A lone phenylalanine was the only aromatic residue in an otherwise largely polar, arginine-rich site, formed by helices and loops of a winged helix-turn-helix transcriptional regulator from Planctomycetia. The binder was a nanobody, and both chains are numbered sequentially, without an antibody numbering scheme. All structures and outcomes below are computational predictions from a structural model, plausible but not measured by experiment.

The target sequence was: MKRKSKPKAACCPPPEDSPDLRPTEGPQADRELASFAKALGHVARVQIVRLLLRKNSCVCGGIVDELPLAQSTVSQHLKVLKQAGLVRGEIDGPRVCYCIEPRALRRLRALVGSL

The starting nanobody was: EVQLVESGGGLVQPGGSLRLSCAASGYTSSINAMGWYRQAPGKGREFVAAINWNDITYYADSVKGRFTISRDNSKNTVYLQMNSLRAEDTAVYYCAAGENLYSGPKYWGQGTQVTVSS

Folding the sequences together gives this model.
């Protein structure tokens, strides 16, 4: 009995980006960086981000299997990452597909780079 | 399906104020950011302001210090307080909603006219 039948949806296609010209210093930038840092301030969420980056595409229904965490715990972490903008997700009936938001990751790197 | 309904547009003299509202309804569980764009006659639609559910805000340079975006506690309604209005602020203002501040708008409202006439 084989099952891994397919990753069907090309969810979260990477957008072609213009440069992000928003300032990396100042009160708004500081709040933005703090929001990202809070979202990454848990080992499980860093591991989720690394998993999604390694896949280099969307991940449907497999995140729980690749982490030593209960499904409800993984869902809570994904919500935190989604609300900060680091992760995108699409619910498709019984499946949920996730990927990294590359524009947010690039923005985070720029913000950290200006510390 | 998400529906966005704007209100609060109108005619105002330069230096005046207006407050726009946008209410989201329908299947909103994937929406974590909302904002405003505007389109003047003969021009493209331009970004004005956005806010996410962590209360991170962005503003176009042309409106910083004059406009303030906010949301209610339900996260289904956003507001744009527009102060010190100028003739160049005249446009149709569109509410937009999306998954986050970085992926761009997914849903659009029908627009509300703001006219600043000297």
């Amino acid at each position: 009995m084989k099952r891994k039948s397919k990753p069907k949806a090309a969810c979260c296609p990477p957008p072609e980006d213009s440069p992000d010209l928003r300032p990396t210093e100042g009160p708004q930038a500081d709040r933005e960086l703090a929001s990202f840092a809070k979202a990454l301030g848990h080992v499980a969420r860093v591991q989720i981000v690394r998993l999604l980056l390694r896949k280099n595409s969307c991940v449907c229904g497999g995140i729980v299997d690749e982490l030593p965490l209960a499904q409800s715990t993984v869902s809570q972490h994904l919500k935190v990452l989604k609300q900060a903008g680091l992760v995108r997700g699409e619910i498709d009936g019984p499946r949920v597909c996730y990927c990294i938001e590359p524009r947010a990751l690039r923005r985070l790197r720029a913000l950290v780079g200006s510390l | 399906e998400v529906q966005l309904v704007e209100s609060g547009g109108g005619l105002v003299q330069p230096g005046g104020s207006l407050r726009l509202s946008c209410a989201a309804s329908g299947y909103t569980s994937s929406i974590n950011a909302m904002g405003w764009y505007r389109q003047a006659p003969g021009k493209g639609r331009e970004f004005v302001a956005a806010i996410n559910w962590n209360d991170i805000t962005y503003y176009a340079d042309s409106v910083k210090g004059r406009f303030t975006i906010s949301r209610d506690n339900s996260k289904n309604t956003v507001y744009l307080q527009m102060n010190s209005l100028r003739a160049e602020d005249t446009a149709v203002y569109y509410c937009a909603a999306g998954e986050n501040l970085y992926s761009g708008p997914k849903y659009w409202g029908q627009g509300t006219q703001v006219t600043v006439s000297s």

Each variant was made from the incumbent, the best design up to that point, and compared with it.

The first mutation, S103D, replaced a CDR3 serine that grazed the target's Arg88, Glu101 and Arg103. The variant ranked far worse, and the model could not place it reliably. Despite the nearby arginines, the new carboxylate may have been repelled by the target's Glu101.

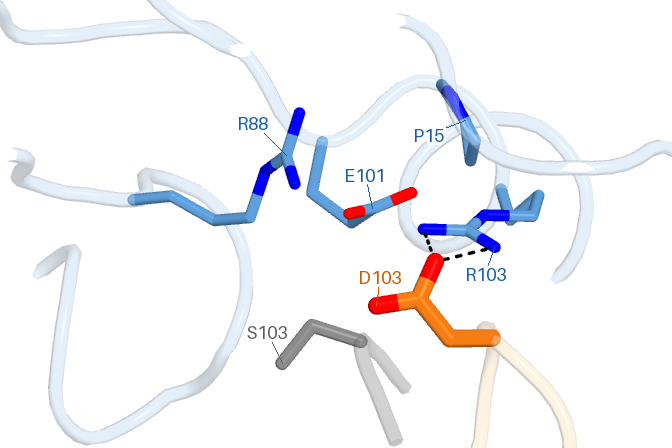
S103D near the target's Arg88, Glu101 and Arg103, with the old side chain gray, the new one orange and target residues blue. Throughout, dashed lines are the polar contacts of just the one model drawn; the text goes by what most predictions agree on, which may be fewer bonds.

N54L, in CDR2, removed an asparagine that hydrogen-bonded to the target's Ser35 and Gln83 backbone and rested against Gln83. Predicted to bind better, this variant became the incumbent. Leucine gave up the hydrogen bonds but packed against both Gln83 and Ala84, suggesting that nonpolar contact was worth more on this helical patch.

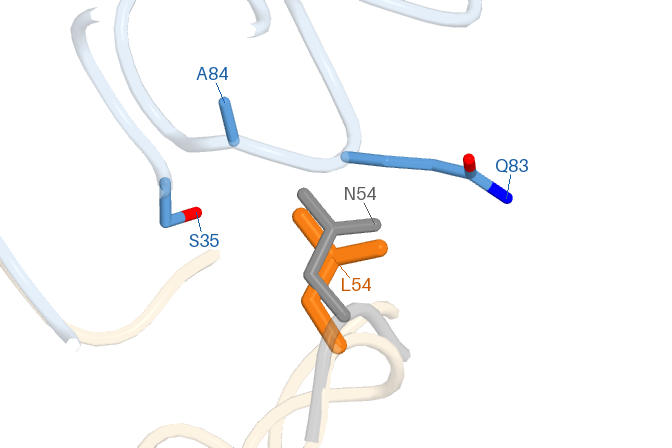
N54L with the target's Ser35, Gln83 and Ala84.

E99N shortened and neutralized a CDR3 glutamate that hydrogen-bonded to the backbone of the target's Gly89. By the model, the variant was much less likely to bind. No dependable pose emerged, perhaps because asparagine could not reach that loop backbone.

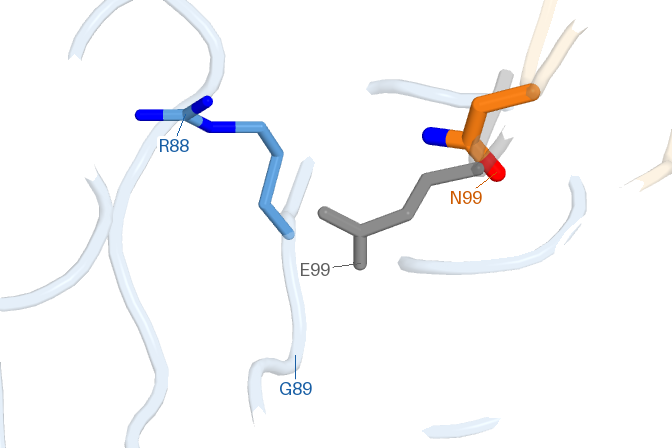
E99N with the target's Arg88 and Gly89.

Y102R replaced a CDR3 tyrosine that lay among the target's Arg22, Phe36, Gly85, Glu101, Arg103, Ala104 and Arg107 and hydrogen-bonded to Glu32. The mutation was predicted to diminish binding sharply, leaving the complex undefined. Arginine probably made a poor substitute for a flat ring, and brought positive charge into a pocket already lined with it.

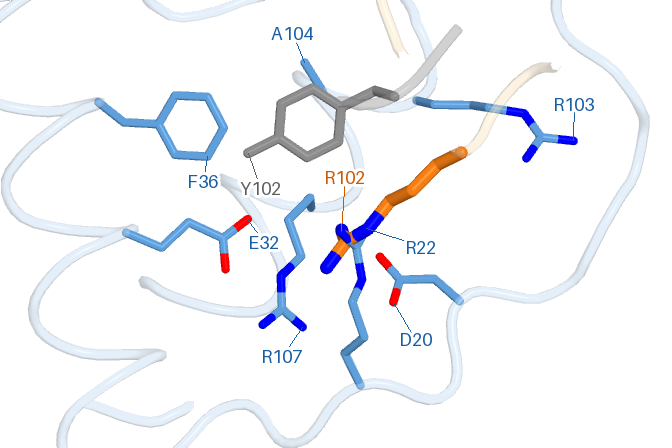
Y102R laid onto the earlier pose, with the target's Glu32, Phe36, Arg103 and Arg107.

L54F and Y58W together enlarged two CDR2 residues. Leu54 had contacted the target's Gln83 and Ala84, while Tyr58 had packed against and hydrogen-bonded to Arg22 and Glu32. The pair ranked worse. Phenylalanine additionally reached the target's Val80, and tryptophan spread over Arg22, Gln28, Ala29, Glu32 and Arg107 without the tyrosine's hydrogen bonds. Elsewhere, the binder's Tyr102 gained packing with Glu32, and its Thr57 lost a hydrogen bond to Gln28. Broader contact may not have repaid the lost polar bonds, although neither mutation could be blamed alone.

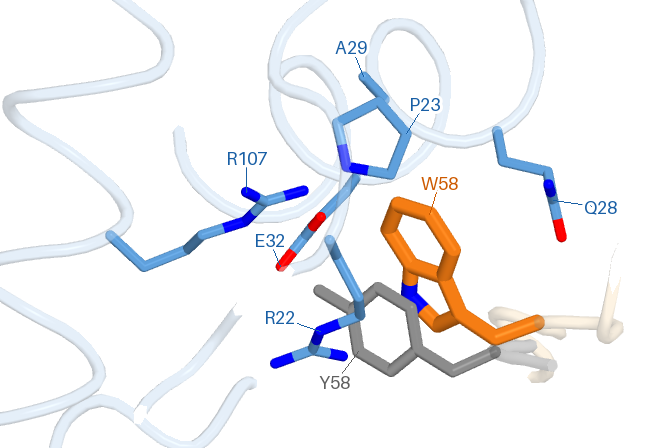
Y58W with the target's Arg22, Gln28, Ala29, Glu32 and Arg107.

Y102E put an acid in place of the tyrosine that sat against the target's Phe36 and bonded to Glu32. Binding was predicted to be far worse, and no credible pose was found. Glutamate might have complemented the pocket's arginines, but it lacked the ring and would also have faced the target's Glu32 and Glu101.

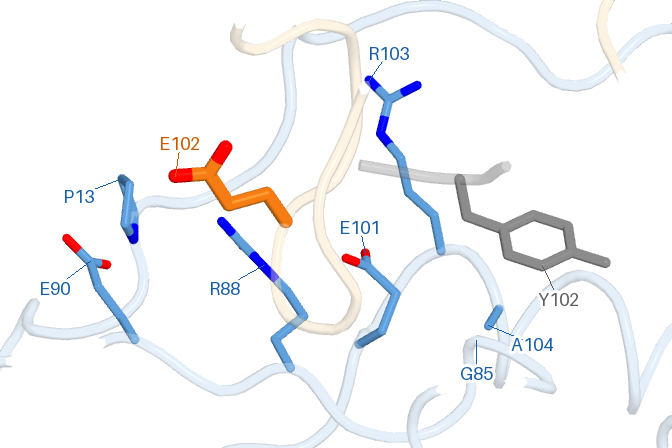
Y102E laid onto the earlier pose, with the target's Glu101, Arg103 and Ala104.

E99Q removed the charge, but kept the length, of the glutamate bonded to the target's Gly89 backbone. The ranking hardly moved, and the incumbent stayed. Glutamine preserved that hydrogen bond and added one to the target's Glu90. Set beside the asparagine result, this suggested that reach mattered more than charge.

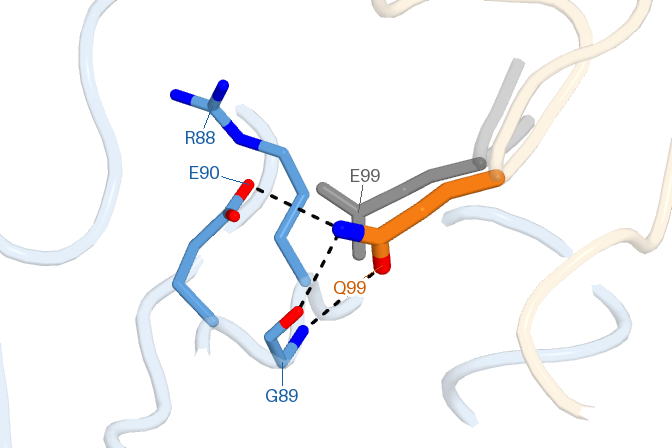
E99Q with the target's Arg88, Gly89 and Glu90.

Y102L offered an aliphatic side chain in place of the tyrosine spanning the target's Glu32, Phe36 and neighboring arginines. This variant was much less likely to bind, according to the model, and had no settled pose. Hydrophobicity alone seemed insufficient, since leucine supplied neither an aromatic face nor a hydroxyl.

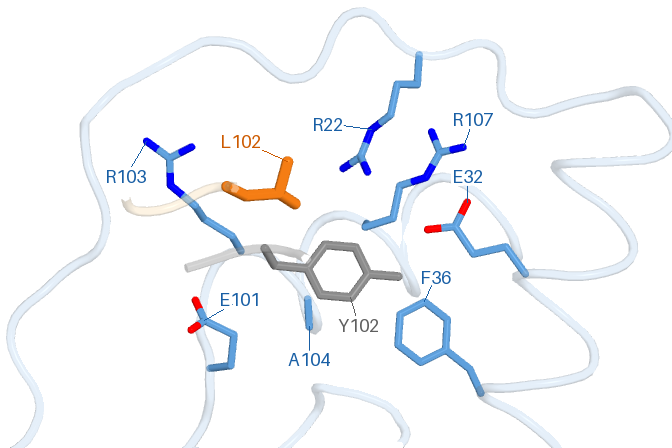
Y102L laid onto the earlier pose, with the target's Glu32, Phe36, Arg103 and Arg107.

T57H and Y59D were introduced together in CDR2. Thr57 had hydrogen-bonded to the target's Gln28 through both backbone and side chain, whereas Tyr59 made no lasting contact. The combination was predicted to boost binding and was carried forward alongside Leu54. His57 only brushed the target's Gln28 and Arg31, and Asp59 brushed Gln28. These faint contacts did not explain the gain.

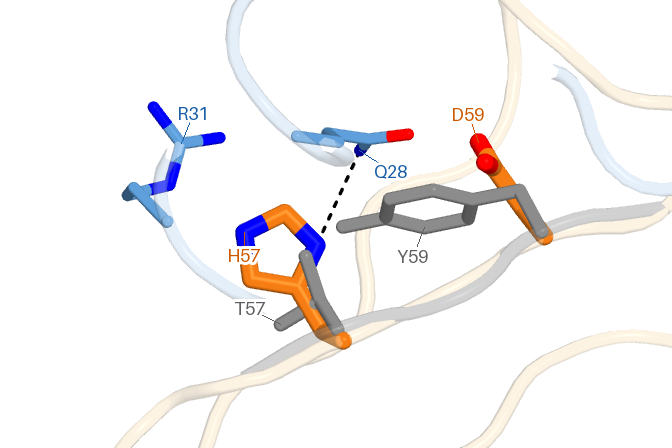
T57H and Y59D with the target's Gln28 and Arg31.

E99N was then made in the new incumbent, where the glutamate lay against the target's Arg88 and bonded to the Gly89 backbone. It ranked worse, though less severely than before. Asparagine kept the Arg88 contact but bonded to the target's Glu90 instead of Gly89, again consistent with a side chain too short for the backbone.

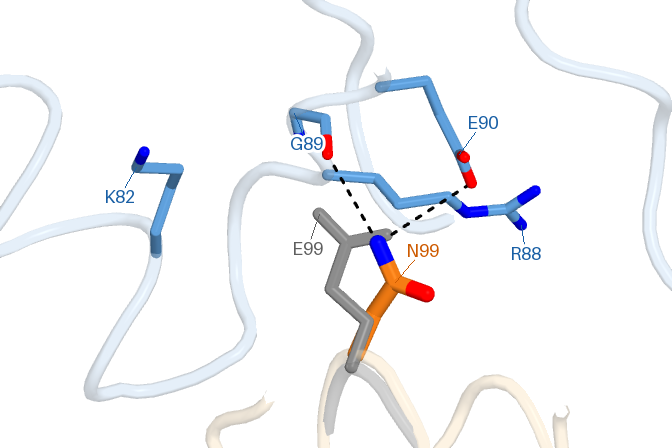
E99N with the target's Arg88, Gly89 and Glu90.

L54N and H57T restored two starting residues while retaining Asp59. Leu54 had covered the target's Gln83 and Ala84, and His57 had skimmed Gln28 and Arg31. The double reversion was predicted to bind far worse and could not be positioned with confidence. Asp59 was apparently insufficient by itself, but the cost could not be divided between the two reversions.

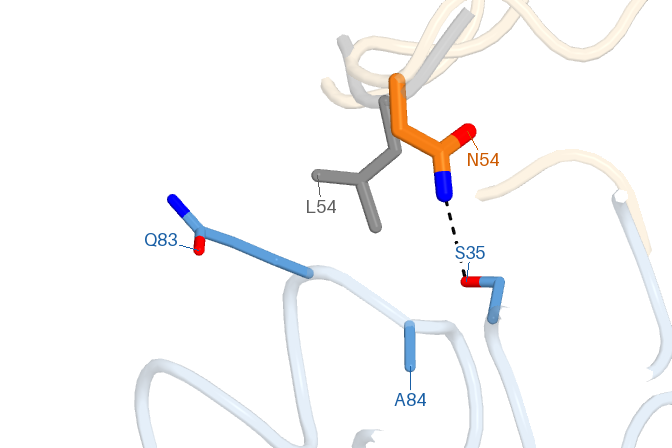
L54N with the target's Ser35, Gln83 and Ala84.

E99V placed a short, branched residue where glutamate had met the target's Arg88 and Gly89 backbone. The ranking fell steeply, and the model gave no trustworthy pose. Valine has neither the length nor a side-chain polar group, so it presumably left the backbone without its partner.

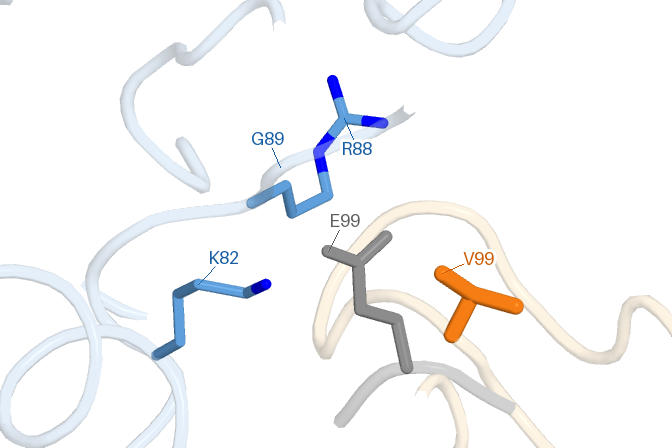
E99V laid onto the earlier pose, with the target's Lys82, Arg88 and Gly89.

Y27I changed a CDR1 tyrosine with no persistent target contact, and Y58K accompanied it, removing the ring that packed against and bonded to the target's Arg22 and Glu32. Together they were predicted to diminish binding greatly. The pose shifted, Ile27 remained out of steady contact, and Lys58 only grazed Arg22. Exchanging a ring for a positive charge beside arginine was a plausible cause, though an indirect effect of Y27I could not be excluded.

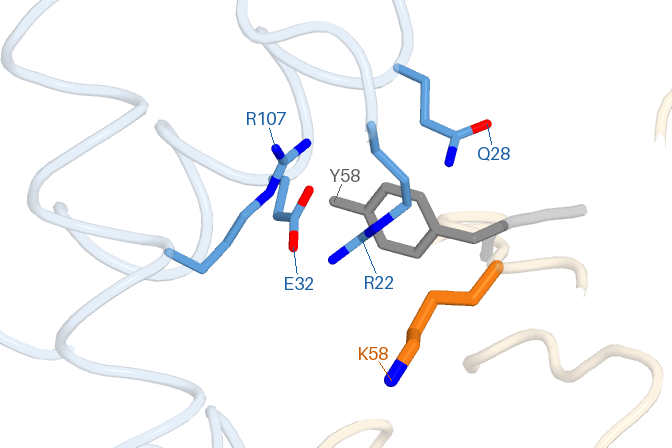
Y58K with the target's Arg22, Gln28, Glu32 and Arg107.

Y58G stripped away the same side chain from the target's Arg22 and Glu32, while S103N enlarged the serine lying loosely by Arg88 and Glu101. The model judged this variant far less likely to bind and offered no reliable pose. Loss of the tyrosine's packing and hydrogen bonds seemed the likelier cause, but the mutations were not separated.

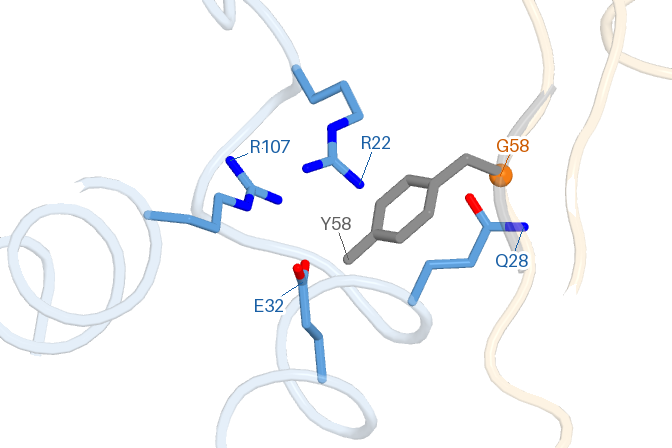
Y58G laid onto the earlier pose, with the target's Arg22, Gln28, Glu32 and Arg107.

W53V reduced a CDR2 tryptophan that had no steady contact with the target. The variant ranked better and took over as the incumbent. Valine settled against the target's Gln83, which the binder's Leu54 also covered, so a compact nonpolar group probably fitted where the large ring had not.

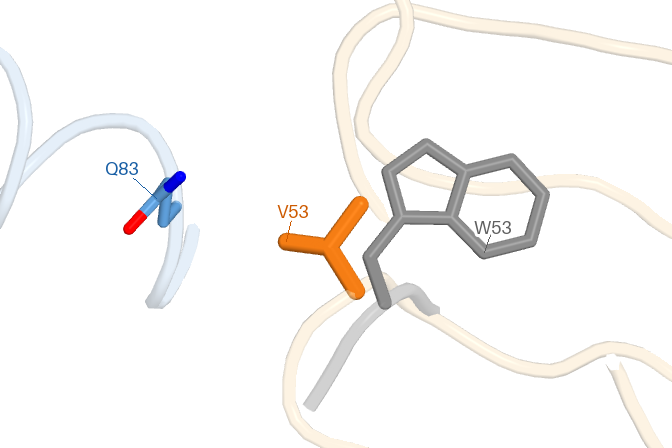
W53V with the target's Gln83.

V53K exchanged that valine, resting on the target's Gln83, for a long, charged side chain. Binding was predicted to be worse. Lysine held no stable contact, although the binder's His57 and Tyr58 gained hydrogen bonds to the target's Gln28 and Arg107, respectively. Those bonds apparently did not make up for the lost packing.

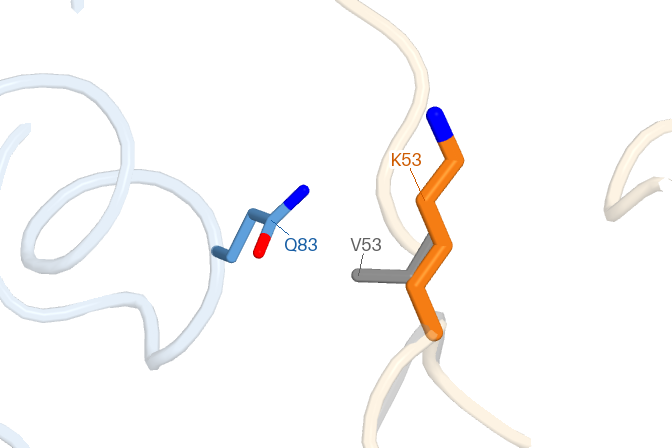
V53K with the target's Gln83.

S103H introduced a ring at the serine that lightly touched the target's Arg88 and Glu101. Predicted binding was essentially unchanged, and serine was retained. Histidine hydrogen-bonded to both residues and packed against Arg88, so the position had room for a larger group, but the added contacts brought no evident benefit.

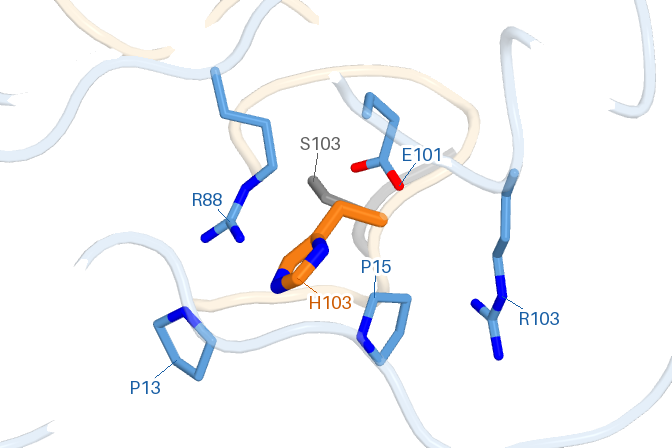
S103H with the target's Arg88, Glu101 and Arg103.

The best design overall carried W53V, N54L, T57H and Y59D, all in CDR2. It ranked far better than the starting nanobody, and its interface was predicted with confidence.

Its sequence was: EVQLVESGGGLVQPGGSLRLSCAASGYTSSINAMGWYRQAPGKGREFVAAINVLDIHYDADSVKGRFTISRDNSKNTVYLQMNSLRAEDTAVYYCAAGENLYSGPKYWGQGTQVTVSS

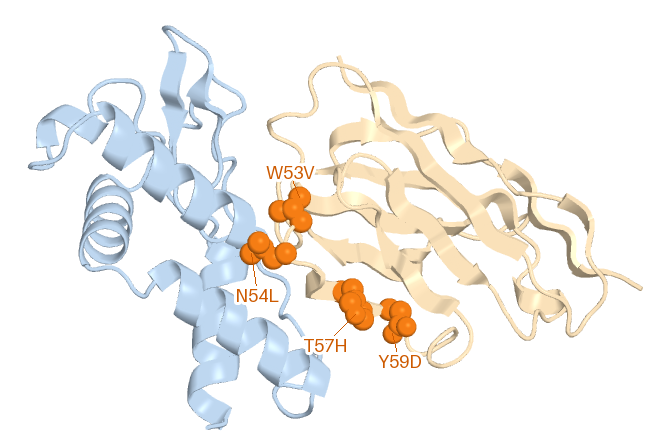
The final complex, with the target pale blue, the binder pale orange and side chains that differ from the start as orange spheres.

Against this target, the predictions favored a tyrosine at binder position 102, filling the pocket around Phe36 and bonding to Glu32, and a long polar residue, glutamate or glutamine, at 99 to reach the Gly89 backbone. They favored valine at 53 and leucine at 54 as nonpolar cover for the target's Gln83 and Ala84. His57 with Asp59 was preferred as a pair near the target's Gln28, and Tyr58 was best kept against Arg22, although it was only ever changed alongside another residue. The binder's Asn32, Ile56 and Asn100 also contributed contacts but went untested, and position 103 accepted serine or histidine. The predictions argued against arginine, glutamate or leucine at 102, short side chains at 99, aspartate at 103, and tryptophan or lysine at 53.